Engineer: The target is an acylphosphatase from Alphaproteobacteria, with this sequence: MNARHLIIHGRVQGVFYREWTVRTAHSLGVAGWVRNLPDGTVEAHVEGEDAAVLQMIAAMHEGPSHARVERIEEREVAVEGYEGFGRR

The starting design is an 89-residue minibinder: SKEIEKKLKELKEILKEAAGISKSIPSALKKILDSDILEDLILIDKRIGKEELAKIIVKALKKLAEKGEEPTVEEIHDAIMNAYEEYKQ

Predicted complex (target, then binder):
């Protein structure tokens, strides 16, 4: 298991990015959370099996069809033990 | 928050006039107002305008009404997301 903290830059608010992230995390078995930041970015914590977390981050670079992900900052962080994935 | 509620009330009036859907609209709109997708809808309104957003929401609500059952919040979210993904600018 590993965990990543993410800051997603681009046209990522007002395109259902958070809702898409929740759906995608559920389908991949990834836990954590996602939220909008006041500066227009999206912040997330993703944790789970190493392969699932890699798949999740790869998917988040694409996002839903109206999103335009320009860059994702990621940092390795401690696993918190979330059992689901939700919006904040 | 009050700005968000004001914009959704305006949208509700447009939807009632345009869609002719009477029984499902108040319940679905309440679920949208209480849900996390409201912030996205406000930002979409700013980008494409109230009239285009209303078309998207009406399309989603009509598909939900075809099932004949009261939709869950998840079903409303999915229908709106799918209608928006089909929307061309």
């Amino acid at each position: 298991m590993n965990a990543r903290h993410l800051i997603i830059h681009g046209r990522v608010q007002g395109v259902f990015y958070r809702e898409w992230t929740v759906r995608t995390a559920h389908s991949l078995g990834v836990a954590g959370w996602v939220r909008n930041l006041p500066d227009g970015t999206v912040e997330a914590h993703v944790e789970g099996e190493d392969a699932a977390v890699l798949q999740m981050i790869a998917a988040m670079h694409e996002g839903p069809s109206h999103a335009r992900v320009e860059r994702i900052e990621e940092r390795e962080v401690a696993v918190e033990g979330y059992e689901g994935f939700g919006r904040r | 928050s009050k700005e968000i509620e004001k914009k959704l009330k305006e949208l509700k009036e447009i939807l009632k006039e345009a869609a002719g859907i009477s029984k499902s609209i108040p319940s679905a709109l309440k679920k949208i107002l209480d849900s996390d997708i409201l912030e996205d809808l406000i930002l979409i309104d700013k980008r494409i305008g109230k009239e285009e957003l209303a078309k998207i929401i009406v399309k989603a609500l009509k598909k939900l009404a075809e099932k004949g059952e009261e939709p869950t919040v998840e079903e409303i979210h999915d229908a709106i997301m799918n209608a928006y993904e089909e929307y061309k600018q």

How does it sit on the target?

Analyst: The predictions cannot place it reliably. All structures and binding effects here are computed, with no experimental measurements behind them.

Engineer: What does I44M do, in the binder's helix 3?

Analyst: Predicted binding is about the same. The methionine finds no consistent contact with the target, and the starting design remains the working design.

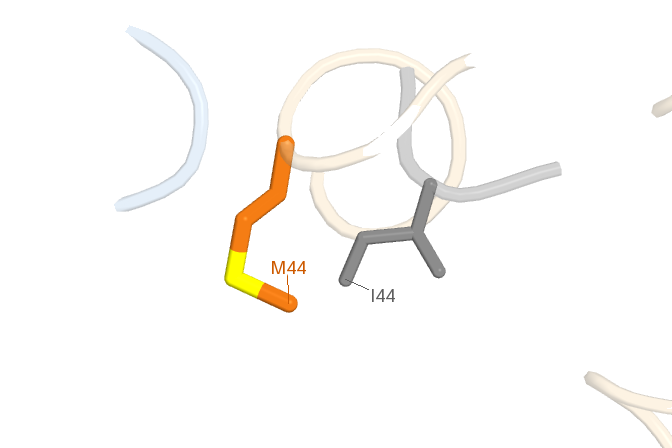
I44M with the old binder overlaid on the new pose and no target residue near enough to draw; close-ups show old side chains gray, new ones orange and target residues blue. Only one of the repeated predictions is pictured each time, with dashes for its possible hydrogen bonds; the discussion ignores those that don't recur across predictions.

Engineer: What about L43T+Y84K+E85D, across helices 3 and 5?

Analyst: It is expected to make little difference. Replacing two hydrophobic side chains with polar ones and shortening an acid leaves the placement uncertain, so none is kept.

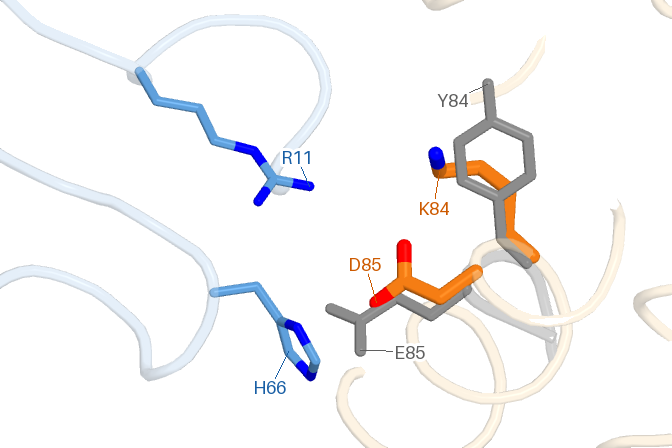
Y84K and E85D near target R11 and H66, with the old binder overlaid on the new pose.

Engineer: And R47F, in helix 3?

Analyst: That is predicted to destabilize the complex and is dropped. An aromatic ring replaces a positive charge, but without a dependable pose, contacts cannot explain the loss.

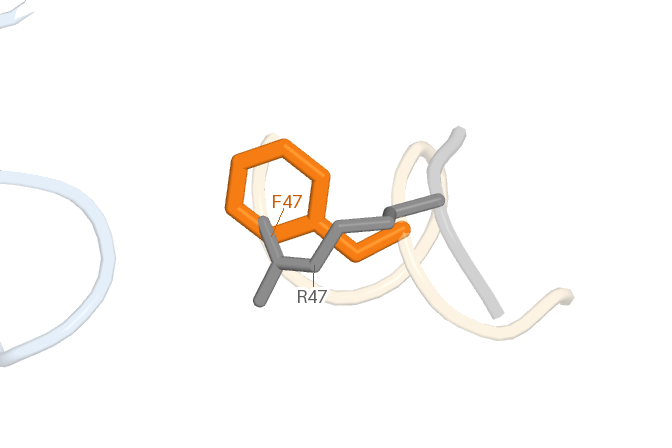
R47F with the old binder overlaid on the new pose and no target residue near enough to draw.

Engineer: How does L41M fare, in the same helix?

Analyst: Predicted binding hardly moves. One hydrophobic side chain replaces another, the binder still has no settled position, and leucine stays.

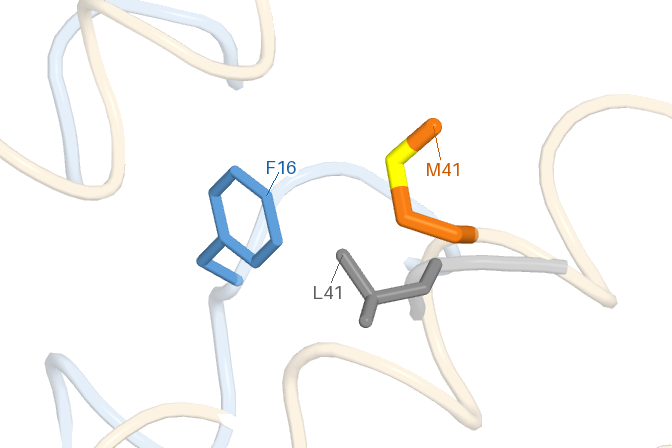
L41M near target F16.

Engineer: What happens with R47N+M81Q+N82D, in helices 3 and 5?

Analyst: This variant is expected to hurt. It removes a positive charge, adds a negative one and makes position 81 polar. With the pose unresolved, none can be singled out, and all are dropped.

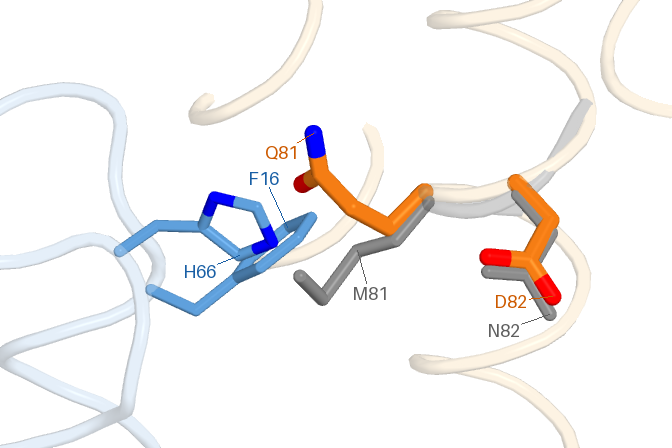
M81Q and N82D near target F16 and H66, with the old binder overlaid on the new pose.

Engineer: And E39F+Y84Q?

Analyst: Predicted binding is weaker, so neither stays. Helix 3 gains a ring and helix 5 loses one, but there are no trustworthy contacts to interpret.

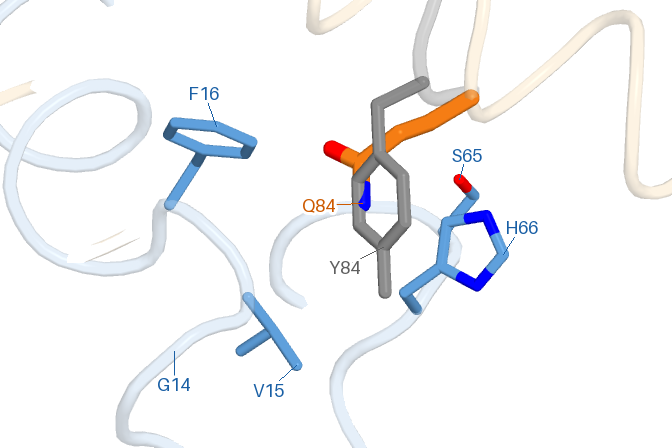
Y84Q near target G14, V15, F16, S65 and H66.

Engineer: What does R47A do?

Analyst: It is expected to hurt and is discarded. Both large and small replacements fare poorly, suggesting that arginine itself contributes something, though the uncertain pose hides what.

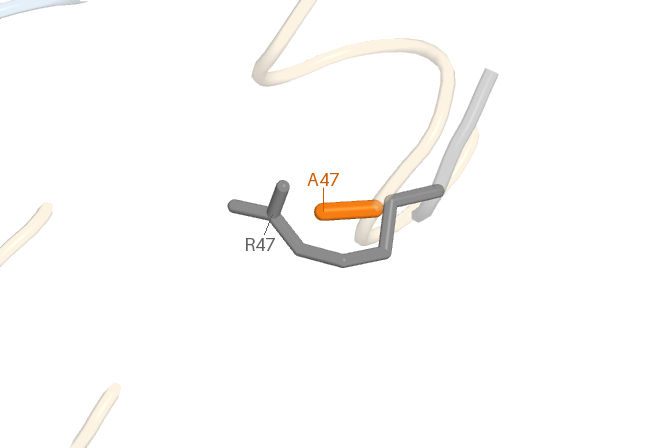
R47A with the old binder overlaid on the new pose and no target residue near enough to draw.

Engineer: How about I37Q+N82L+E85F?

Analyst: The combination is predicted to destabilize the complex. Making helix 3 more polar and helix 5 more hydrophobic yields no clear interface to explain why. The working design is unchanged.

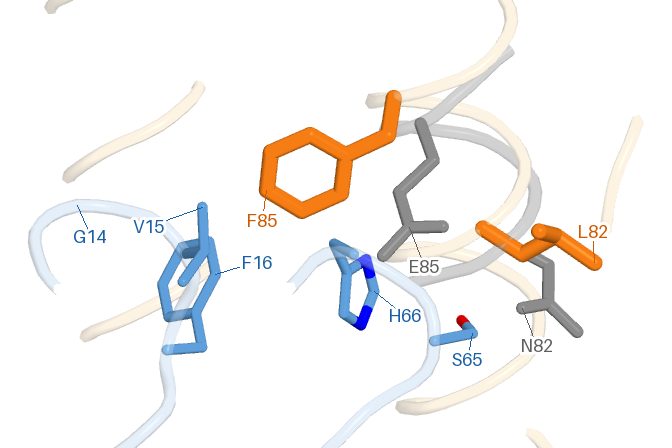
E85F and N82L near target G14, V15, F16, S65 and H66.

Engineer: What comes of K6E+E17W+M81Y, in helices 1 and 5?

Analyst: Predicted binding is stronger, and this becomes the working design. The binder now has a defined position, with Y81 nestled against target F16, E19, W20 and R23. Tyrosine's broad ring plausibly suits those aromatic and long charged side chains. Binder E6 and W17 make no lasting contact, so Y81 is the likeliest contributor, although it is not isolated.

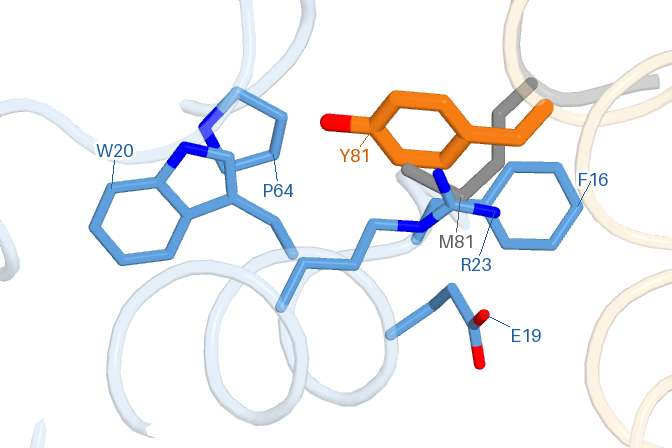
M81Y beside target F16, E19, W20, R23 and P64.

Engineer: And E85S, in helix 5?

Analyst: It is predicted to stabilize the complex and is kept. The glutamate rests against target S65 and hydrogen-bonds to it, including its backbone. Serine retains a bond to S65 through its own backbone. Fewer contacts do not explain a gain, but a small neutral residue may be easier to accommodate beside this loop.

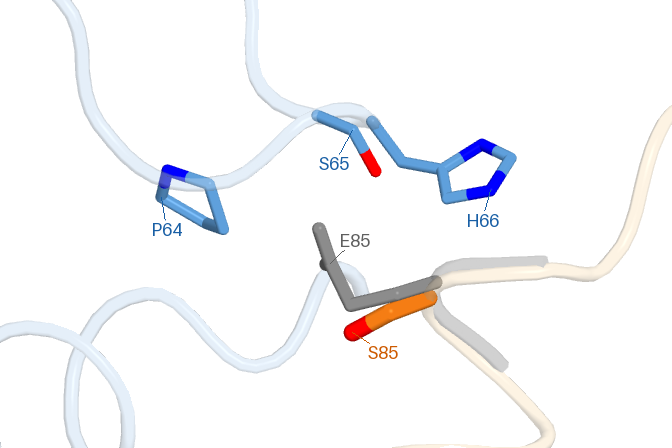
E85S beside target P64, S65 and H66.

Engineer: What does I44M+D45Y+E74R do?

Analyst: Together they are expected to help, and all carry forward. Binder I44 touches target G14 and F16, whereas methionine touches only F16. Position 45 stays out of contact, and R74 brings a like charge near target R23. Binder Y84 also loses its hydrogen bond to the target's G14 backbone. These contacts do not account for the improvement.

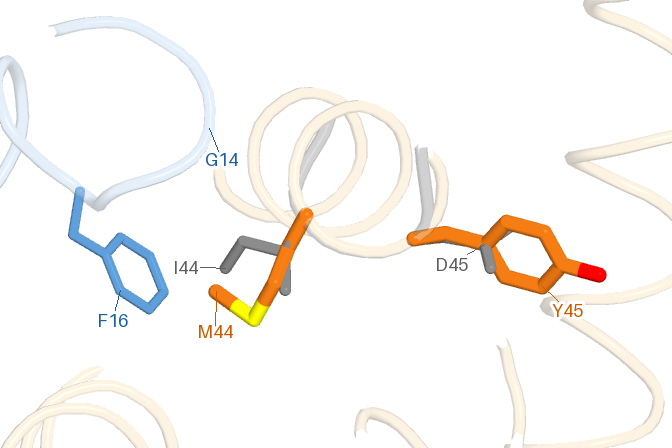
I44M and D45Y with target G14 and F16.

Engineer: How does I37M+R47K fare, both in helix 3?

Analyst: Predicted binding is far weaker, and the pose becomes unreliable. In the working design, I37 leans on target F16. R47 lies against target R11 and V15, despite R11's like charge, and hydrogen-bonds to the G14 backbone. Lysine keeps the charge but lacks arginine's flat, hydrogen-bonding head, which may matter. Either change could be responsible, and neither stays.

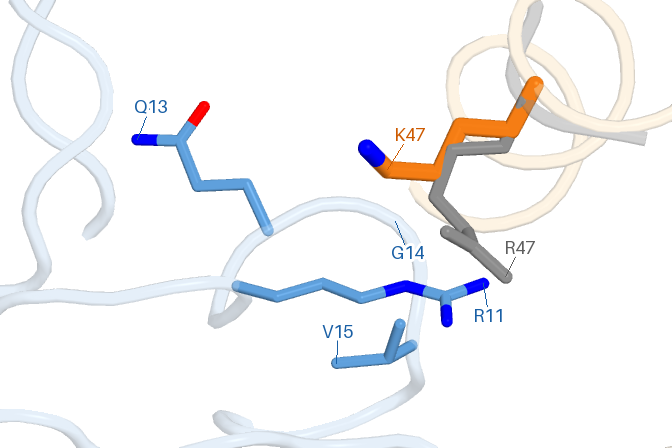
R47K with target R11, Q13, G14 and V15.

Engineer: And D40E, in that helix?

Analyst: Predicted binding is essentially unchanged. Aspartate touches target F16 and forms salt bridges with R18 and R87. The longer glutamate keeps F16 and R18, loses R87, touches G14 and hydrogen-bonds to the backbone of G14, V15 and F16. The exchange appears to balance out, and D40 stays.

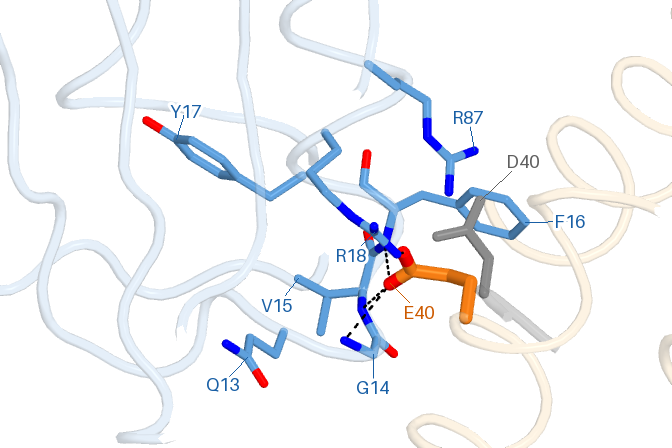
D40E with target Q13, G14, V15, F16, Y17, R18 and R87.

Engineer: What about M44V+K88E?

Analyst: This pair is predicted to stabilize the complex and joins the working design. The compact valine touches target G14 as well as F16, while position 88, in the binder's tail, has no regular partner before or after. A snugger fit is possible, but so is an indirect effect of the charge reversal.

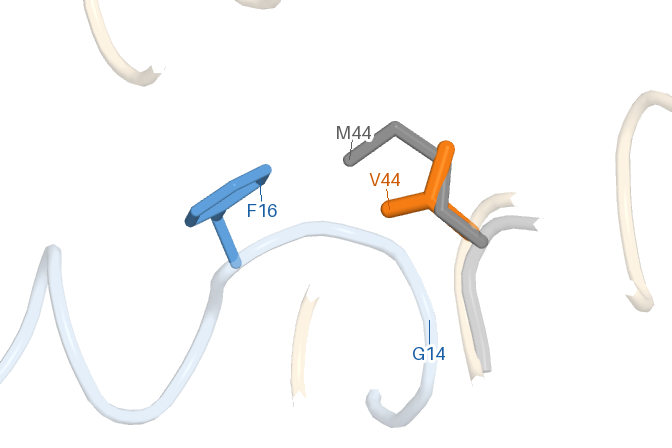
M44V beside target G14 and F16.

Engineer: What happens with E39K+L43E+Y81M?

Analyst: It is expected to hurt badly and is dropped. The binder loses its defined position. E39K puts a positive charge where a salt bridge to target R18 forms, and L43E puts an acid where leucine grazes target G14, R18 and N36. Y81M removes the ring lying against target F16, E19, W20 and R23. Each could contribute.

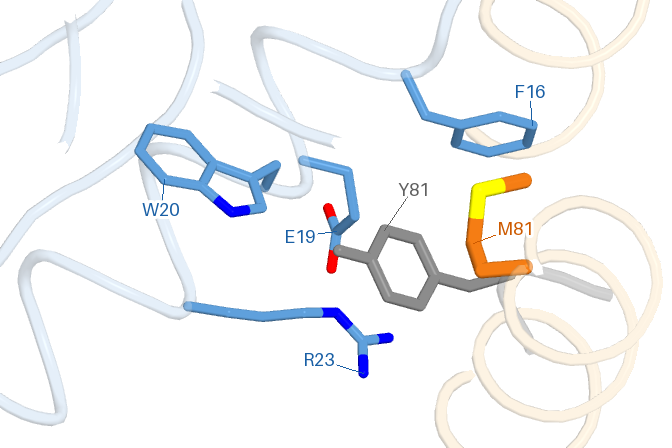
Y81M with target F16, E19, W20 and R23, the variant overlaid on the earlier design's pose.

Engineer: And L43Y+Y84H?

Analyst: Predicted binding is much weaker, again without a dependable pose, so both are discarded. Binder Y84 sits against target V15, F16 and H66, and its backbone hydrogen-bonds to H66. The smaller, more polar histidine may cover that patch poorly, or tyrosine may be too bulky where L43 only brushes the target.

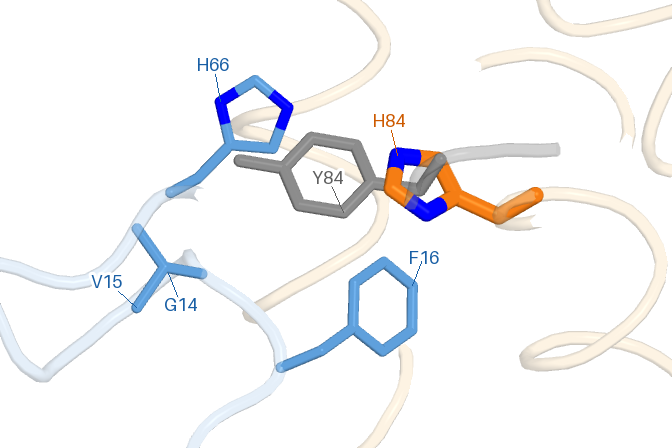
Y84H with target G14, V15, F16 and H66.

Engineer: What does K23F+I37N+H77E do?

Analyst: It is predicted to destabilize the complex greatly and is not kept. Binder loop position 23 stays out of contact. N37 retains isoleucine's contact with target F16 and adds a hydrogen bond to R87. H77 rests on target E19, whereas E77 just skims R23, perhaps repelled by E19. Binder L41 and L43 gain contacts with target F16 and G14 respectively, but V44 loses both and R47 loses V15. Helix 3 seems to shift into a poorer fit.

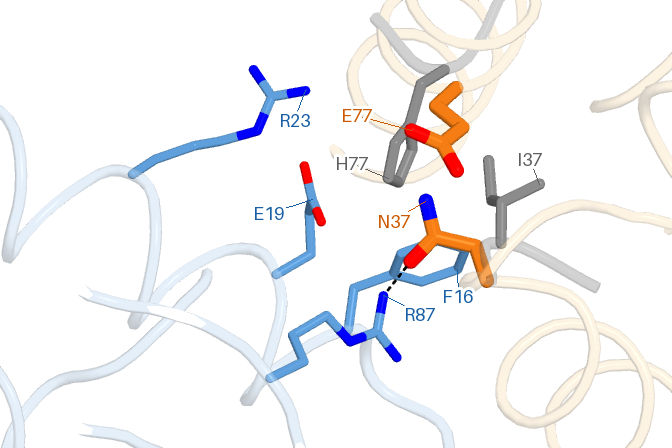
I37N and H77E with target F16, E19, R23 and R87.

Engineer: How about L43M?

Analyst: Predicted binding is weaker, so leucine stays. Its light touches on target G14, R18 and N36 give way to methionine lying against Q13. That new contact apparently does not make up for losing leucine's branched shape.

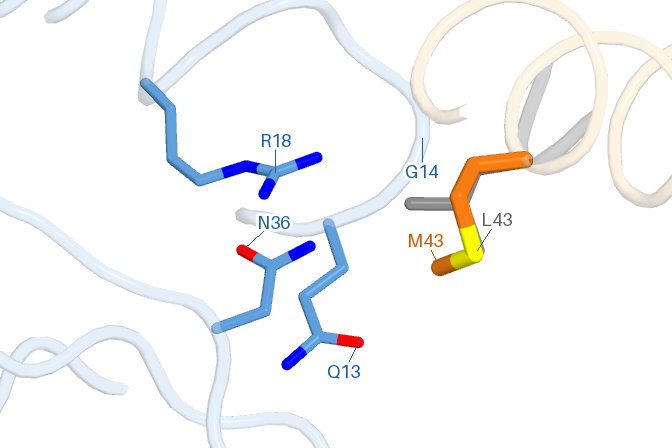
L43M with target Q13, G14, R18 and N36.

Engineer: And V44M+H77N?

Analyst: The pair is expected to help and is kept. Methionine holds target F16 but gives up G14, while N77 leaves histidine's contact with target E19 and grazes R23. The contacts offer no clear reason. Since gains accompany both directions of the valine–methionine swap, the partner changes may matter more.

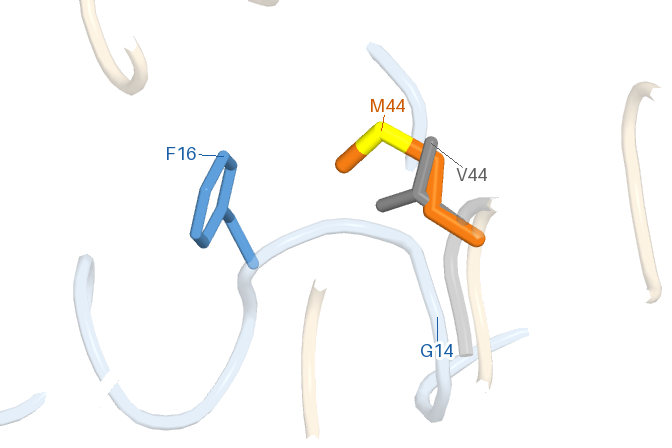
V44M beside target G14 and F16.

Engineer: Which design is best overall?

Analyst: That one, with far stronger predicted binding than the start and a confidently modelled interface. It carries K6E+E17W+I44M+D45Y+E74R+H77N+M81Y+E85S+K88E, and its sequence is: SKEIEEKLKELKEILKWAAGISKSIPSALKKILDSDILEDLILMYKRIGKEELAKIIVKALKKLAEKGEEPTVREINDAIYNAYSEYEQ

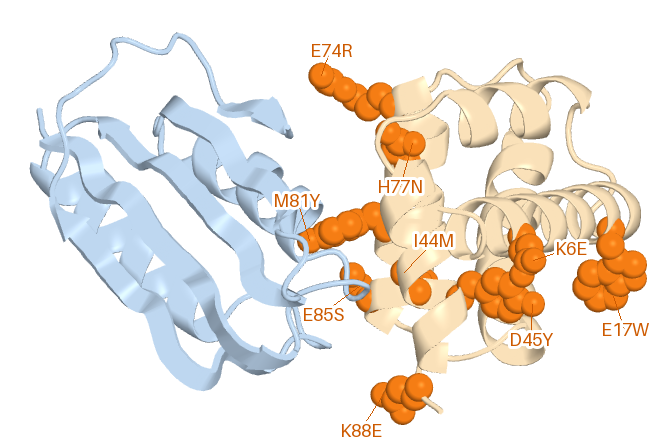
The whole final complex, target pale blue and binder pale orange, with side chains that differ from the start as orange spheres.

Engineer: So what does this target want from a binder?

Analyst: The predictions favor a hydrophobic surround for target F16, supplied by binder I37, M44, I80, Y81 and Y84. Position 44 accommodates several nonpolar side chains. Tyrosine is favored at 81, reaching target E19, W20 and R23, and at 84, covering V15 and H66.

Around that core, they favor acids facing the target's arginines: binder E39 and D40 pair with R18, D40 also with R87, and D78 with R23. Glutamate serves about as well at 40. Binder R47 hydrogen-bonds to the target's G14 backbone, while the backbones of binder Y84 and Y87 bond to target H66, and that of D36 to R87. Serine is preferred over glutamate at 85.

They argue against replacing binder R47 or L43. Variants that alter I37, remove the acid at 39 or lose either core tyrosine also tend to fare poorly, though that evidence comes from combined changes. An added contact alone is no assurance of stronger predicted binding.